This antibody Fv is modelled on a largely helical face of its target, a precorrin-2 dehydrogenase/sirohydrochlorin ferrochelatase family protein from Sulfurihydrogenibium azorense. The surface mixes exposed hydrophobic side chains with acidic and basic ones. Every structure and binding outcome here is predicted, and none is measured.

Target: MNPFPIILNIRDKKFLVIGGGKVATEKIKRLLIFTKNITILSPDLTSELKEIVDKEHLTYISQKYAPELISDYDIIIVAVNDIELQKKIYQYAKKITSYVTL

Starting Fv: VH: EVQLVESGGGLVKPGGSLRLSCAASGFDFDEELMNWVRQAPGKGLEWVGRILDDDIGEPTDYAAPVKGRFTISRDDSKNTLYLQMNSLKSEDTAVYYCTTFAYPDGSGGLVQYWGQGTLVTVSS VL: QSVLTQPPSVSGAPGQRVTISCTGSSSNKEIFHSVYWYQQLPGTAPKLIIYGKNKRQSGVPDRFSASKSGPSASLAITGLQAEDEADYYCQSFEFGDGFTKVFGTGTKVTVL

Numbering runs sequentially along each chain. The heavy chain initially covers target Pro67 and reaches Lys88, Lys95 and Ile96. The light chain covers target Ile61, Gln63, Leu69 and Asp72, and both chains meet Glu68. Each design is compared with the parent sequence, the best so far.

The first design changes heavy-chain Leu33, which rests on target Pro67 and Glu68, to Val. Predicted affinity is essentially unchanged, so the parent stays. Valine reaches the same residues, suggesting that a smaller hydrophobic group suffices.

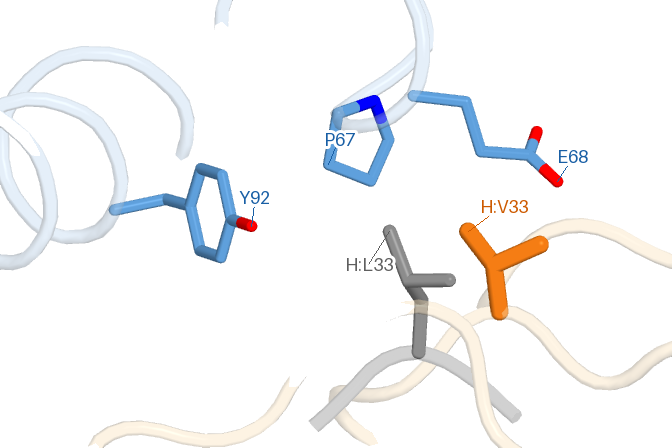
Heavy-chain Leu33 to Val beside target Pro67, Glu68 and Tyr92, with the old side chain gray, the new one orange and the target blue. These views use one predicted model apiece and draw its polar contacts as dashes; the text goes by what most predictions agree on, which may be fewer bonds.

Heavy-chain Asp105 to Glu lengthens a CDR-H3 residue with no stable target contact. Predicted affinity increases, and this becomes the parent sequence. Glu105 makes no lasting contact either, but heavy-chain Tyr103 now lies against target Tyr92 and Lys95, while heavy-chain Pro104 and Leu110 lose contacts. The benefit may come indirectly, from a repositioned loop.

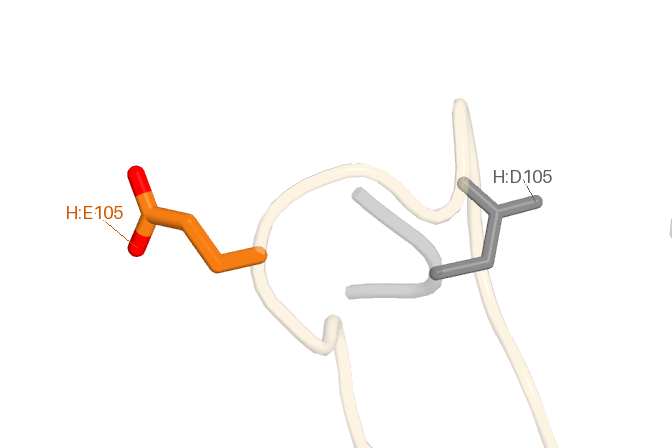
Heavy-chain Asp105 to Glu, with the old binder overlaid on the new pose and no target residue close enough to draw.

The next design combines heavy-chain Leu33 to Ile and Tyr103 to Asp with light-chain Tyr36 to Phe and Lys53 to Arg. Leu33 contacts target Pro67 and Glu68, and Tyr103 covers Tyr92, Lys95 and Ile96. Tyr36 hydrogen-bonds to target Glu68 and Ser71, while Lys53 pairs with Asp74.

Predicted affinity is higher, and all four replacements carry forward. Ile33 moves to target Ala66, Asp103 only grazes Lys95, and Phe36 leans on Glu68. Arg53 forms salt bridges with both target Asp72 and Asp74, despite the like charge of Lys14 nearby. Its broad guanidinium group may suit this acidic patch, but no replacement can be credited alone.

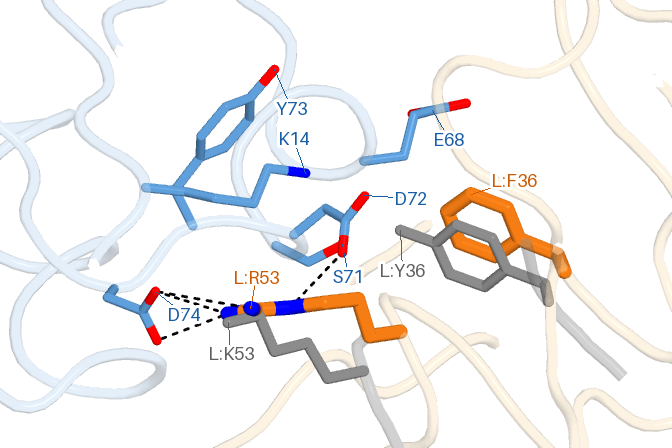
Light-chain Lys53 to Arg and Tyr36 to Phe with target Lys14, Glu68 and Ser71 through Asp74.

Heavy-chain Asp103, at the edge of target Lys95, now becomes Glu. Light-chain Phe36 to Tyr, Tyr51 to Leu and Phe95 to Tyr alter the contacts with target Glu68, Ser71 and the Ile61/Gln63/Leu69 patch, respectively. Predicted affinity decreases sharply, and the parent is kept. No reliable binding geometry emerges, leaving the cause unresolved.

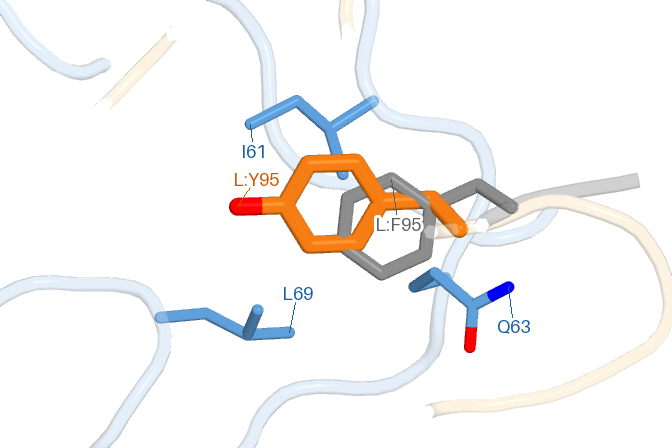
Light-chain Phe95 to Tyr beside target Ile61, Gln63 and Leu69.

Another design changes heavy-chain Leu110, against target Pro67 and Tyr92, to Lys. It adds light-chain Tyr51 to Glu beside target Ser71, Lys55 to Arg at the Ile96 backbone, and Phe95 to Thr on the Ile61 patch. Predicted affinity is much lower. Glu51 and Arg55 gain hydrogen bonds, but Lys110 loses target Tyr92, Thr95 loses Leu69, and heavy-chain Asp53 loses its salt bridge to Lys88. The new polar contacts apparently cannot make up for these losses.

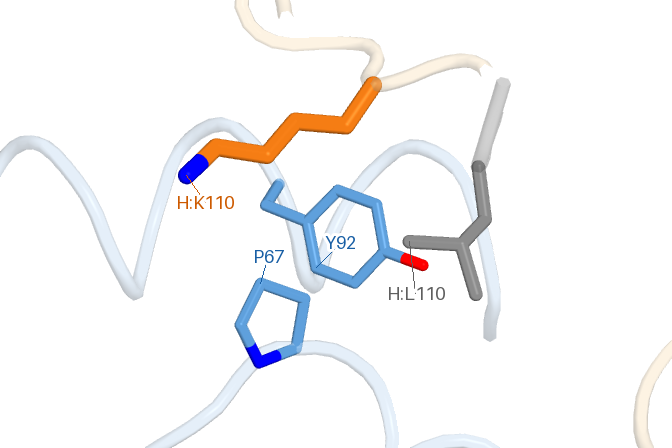
Heavy-chain Leu110 to Lys near target Pro67 and Tyr92, with the old binder overlaid on the new pose.

Heavy-chain Gly108 to Trp adds bulk where the parent only brushes target Lys95. Predicted affinity holds steady, and glycine stays. The indole lies against target Lys95 and Ile96, so there is room here, but extra contact need not bring a gain.

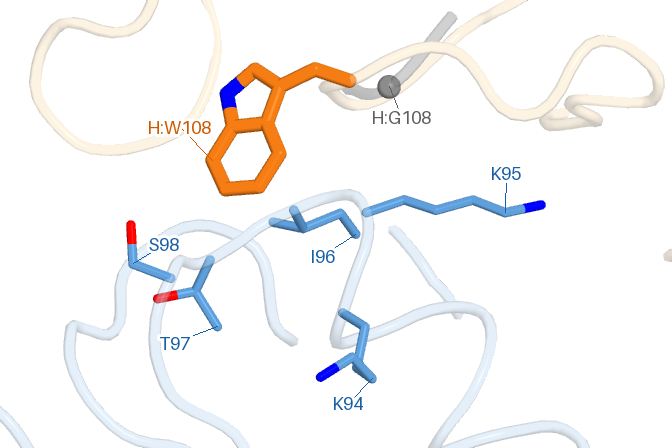
Heavy-chain Gly108 to Trp alongside target Lys94 through Ser98.

Heavy-chain Asp54 to Asn and light-chain Gly96 to Ser alter residues without stable target contacts. They accompany light-chain Gly98 to Ala, whose backbone hydrogen-bonds to target Gln63, and Phe99 to Met, which covers Gln63 and Leu69. A large decrease in predicted affinity follows. The complex cannot be modelled with confidence; losing two glycines may strain CDR-L3.

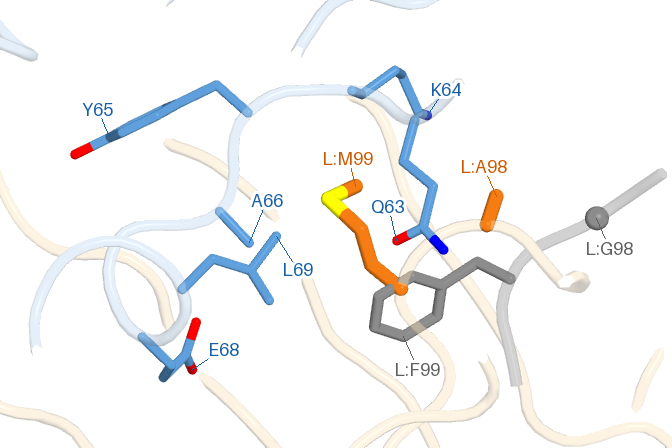
Light-chain Phe99 to Met and Gly98 to Ala near target Gln63 through Ala66, Glu68 and Leu69.

Next come heavy-chain Phe101 to Leu, at target Glu68, and Leu110 to Asn, at Pro67 and Tyr92. Light-chain Arg53 to Lys, at target Asp72 and Asp74, and Gly98 to Leu, at Gln63, join them. Predicted affinity is far lower than the parent's. The placement is too uncertain to tell which replacement does the harm.

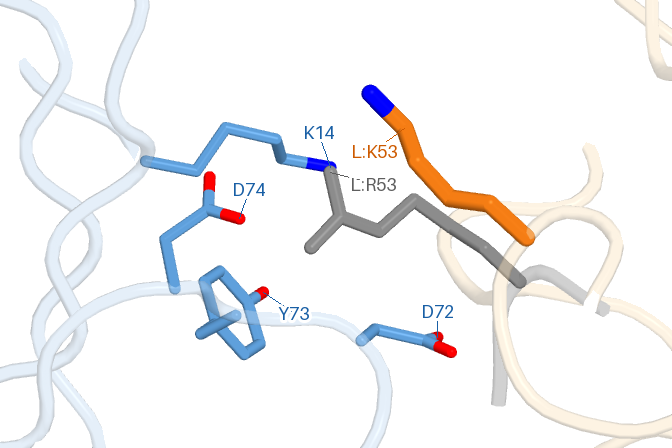
Light-chain Arg53 to Lys with target Lys14, Asp72, Tyr73 and Asp74.

Light-chain Phe95 to Asn, on its own, replaces the ring covering target Ile61, Gln63 and Leu69. Predicted affinity decreases steeply, and no dependable pose remains. A small polar amide probably cannot cover the two aliphatic side chains. This single replacement marks Phe95 as a likely anchor, and its loss may have contributed to the earlier Tyr and Thr results.

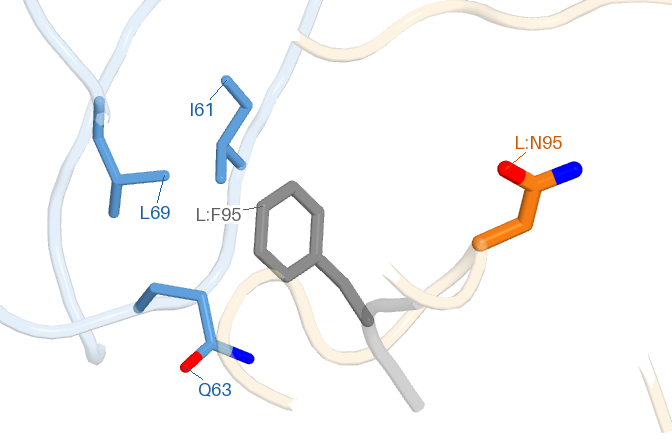
Light-chain Phe95 to Asn, overlaid on the earlier pose, with target Ile61, Gln63 and Leu69.

Light-chain Arg53, salt-bridged to target Asp72 and Asp74, then becomes His. There is little change in predicted affinity, and arginine is retained. Histidine touches and hydrogen-bonds to target Asp72 without either salt bridge. Those charge pairs therefore seem dispensable, perhaps because the repulsion from target Lys14 goes with them.

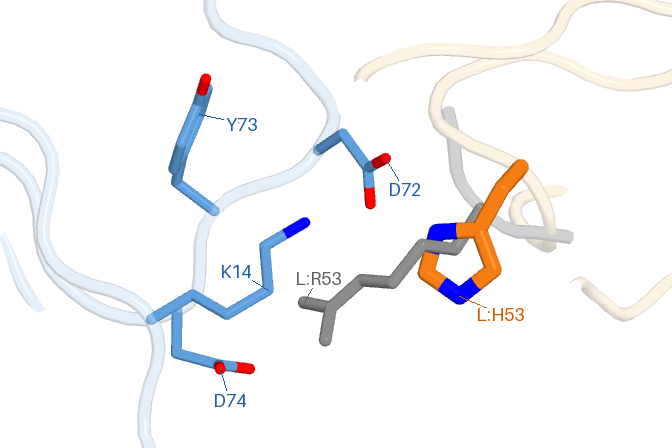
Light-chain Arg53 to His near target Lys14, Asp72, Tyr73 and Asp74.

Heavy-chain Phe101 to Tyr and light-chain Phe36 to Trp enlarge rings that contact target Glu68. The same design changes light-chain Ser34, which skims target Glu68 and Asp72, to Phe, and light-chain Phe95, on the Ile61 patch, to Ile. Predicted affinity is much lower, with no convincing pose. Crowding around target Glu68 and loss of the anchoring ring are both plausible causes.

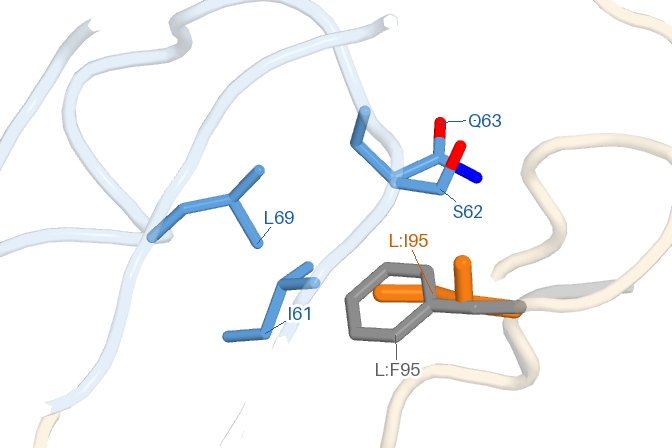
Light-chain Phe95 to Ile, overlaid on the earlier pose, with target Ile61 through Gln63 and Leu69.

Heavy-chain Gly108 to Met, near target Lys95, comes with light-chain Ser34 to His and Phe36 to Leu, both by Glu68, and Arg53 to Lys at the aspartates. Predicted affinity decreases, and the pose shifts. His34 hydrogen-bonds to target Tyr73 and the Leu69 backbone, but light-chain His33 and Phe99 lose their hold on those residues, and Lys53 forms no salt bridge. The histidine may be displacing useful neighbors.

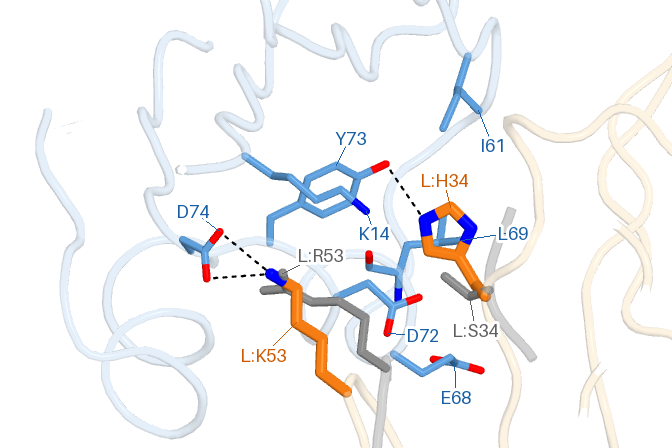
Light-chain Arg53 to Lys and Ser34 to His near target Glu68, Leu69 and Asp72 through Asp74.

A heavy-chain design combines Arg50 to Leu, Leu52 to Ile and Gly108 to Leu. Arg50 lightly contacts target Gln63 and Ala66, Leu52 rests on Lys64, and Gly108 borders Lys95. Predicted affinity is substantially lower, and the binding mode becomes uncertain. Since position 108 tolerates tryptophan, the CDR-H2 replacements are the likelier cause.

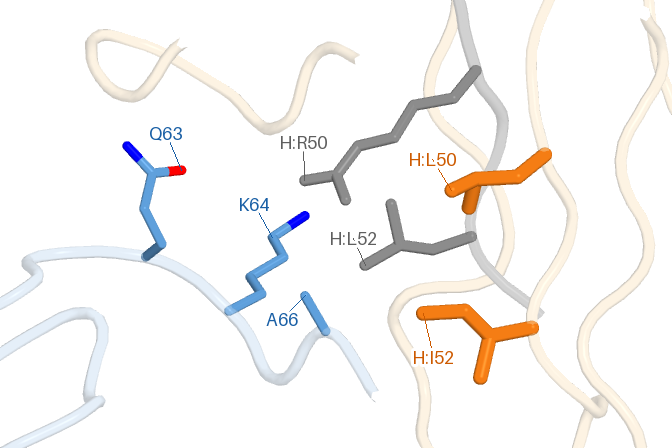
Heavy-chain Arg50 to Leu and Leu52 to Ile beside target Gln63, Lys64 and Ala66.

Heavy-chain Glu58, with no regular target partner, becomes Asp, alongside light-chain Phe36 to Tyr at target Glu68 and Phe99 to Leu at Gln63 and Leu69. Predicted affinity decreases greatly. Asp58 and Tyr36 gain hydrogen bonds to target Lys64 and Glu68, and new salt bridges appear elsewhere. Leu99 trades target Gln63 for Ala66, and heavy-chain Leu52 leaves Lys64. These contacts do not readily explain so large a drop.

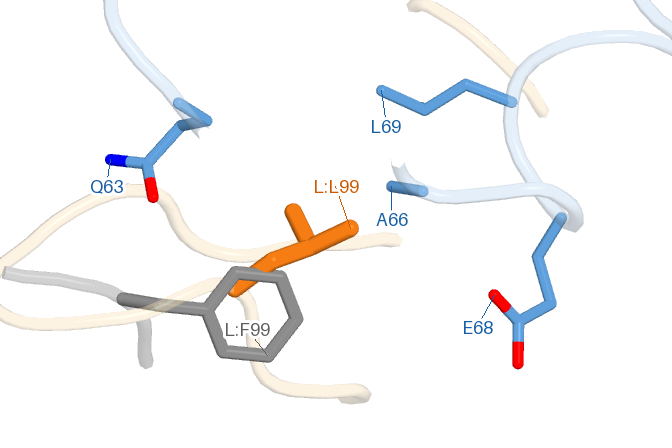
Light-chain Phe99 to Leu with target Gln63, Ala66, Glu68 and Leu69.

Within CDR-H3, heavy-chain Asp103 to Phe and Gly108 to Arg replace residues on the fringe of target Lys95, while Leu110 to Met replaces the contact with Pro67 and Tyr92. Predicted affinity is much higher, making this the parent sequence. Phe103 spans target Pro67, Tyr92, Lys95 and Ile96, with a backbone hydrogen bond to Lys95. Met110 meets target Pro67, Glu68 and Ile96, whereas Arg108 stays peripheral. Hydrophobic coverage, much like that of the original Tyr103, probably helps, although the three replacements are not separated.

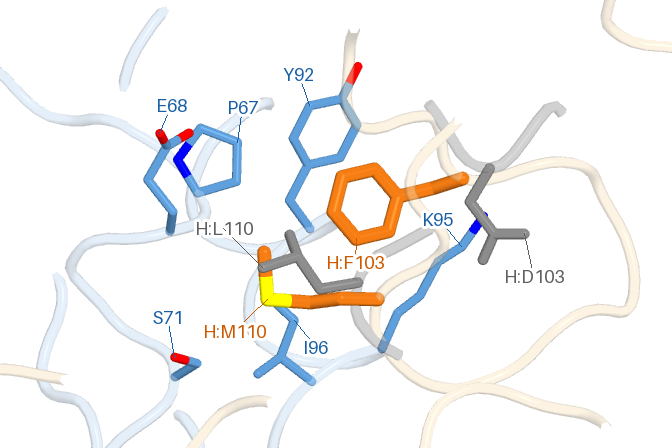
Heavy-chain Leu110 to Met and Asp103 to Phe with target Pro67, Glu68, Ser71, Tyr92, Lys95 and Ile96.

Heavy-chain Asp54 to Trp places a large ring at a position lacking stable target contact. Predicted affinity stays about level, so aspartate remains. Tryptophan reaches target Lys64, Tyr65 and Leu85, yet the added surface brings no evident benefit.

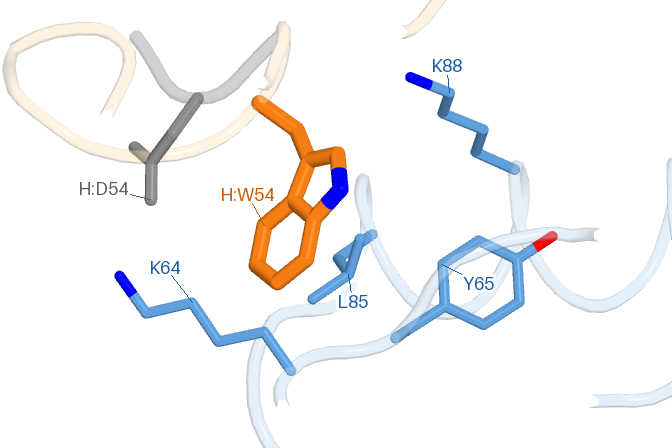
Heavy-chain Asp54 to Trp near target Lys64, Tyr65, Leu85 and Lys88.

The best design carries heavy-chain Ile33, Phe103, Glu105, Arg108 and Met110 with light-chain Phe36 and Arg53. Its interface is confidently modelled, and its predicted affinity is far higher than at the start.

Final Fv: VH: EVQLVESGGGLVKPGGSLRLSCAASGFDFDEEIMNWVRQAPGKGLEWVGRILDDDIGEPTDYAAPVKGRFTISRDDSKNTLYLQMNSLKSEDTAVYYCTTFAFPEGSRGMVQYWGQGTLVTVSS VL: QSVLTQPPSVSGAPGQRVTISCTGSSSNKEIFHSVFWYQQLPGTAPKLIIYGRNKRQSGVPDRFSASKSGPSASLAITGLQAEDEADYYCQSFEFGDGFTKVFGTGTKVTVL

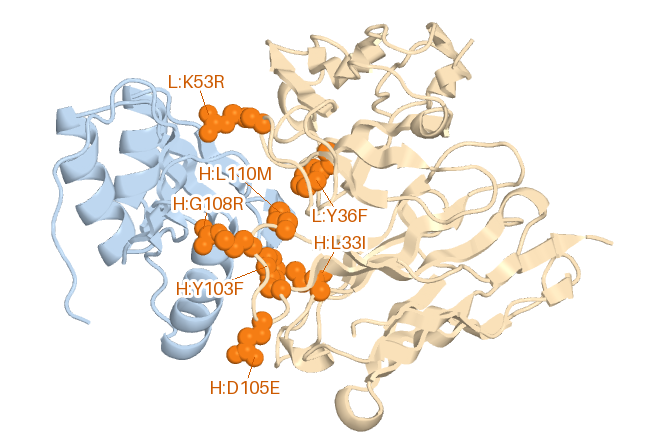
The final complex, with the target pale blue, the binder pale orange and side chains differing from the start as orange spheres.

The predictions favor hydrophobic cover on two target patches. Ile61 and Leu69 take light-chain Phe95, the best-supported anchor, with Phe99 beside it. Pro67, Tyr92 and Ile96 are best served by an aromatic ring at heavy-chain 103 together with a flexible nonpolar side chain at 110.

Between these patches, the favored design surrounds target Glu68 with phenylalanines and pairs it with light-chain Lys101. At the edges, heavy-chain Glu31 and Asp53 offer negative charge to target Lys88, while target Asp72 accepts either Arg or His at light-chain 53.

The clearest thing to avoid is replacing light-chain Phe95. Designs that alter the CDR-L3 glycines or light-chain Phe99, or make heavy-chain 110 polar, also have much lower predicted affinity, though these replacements appear only in combinations. Tryptophan at heavy-chain 54 or 108 adds contact without a predicted gain.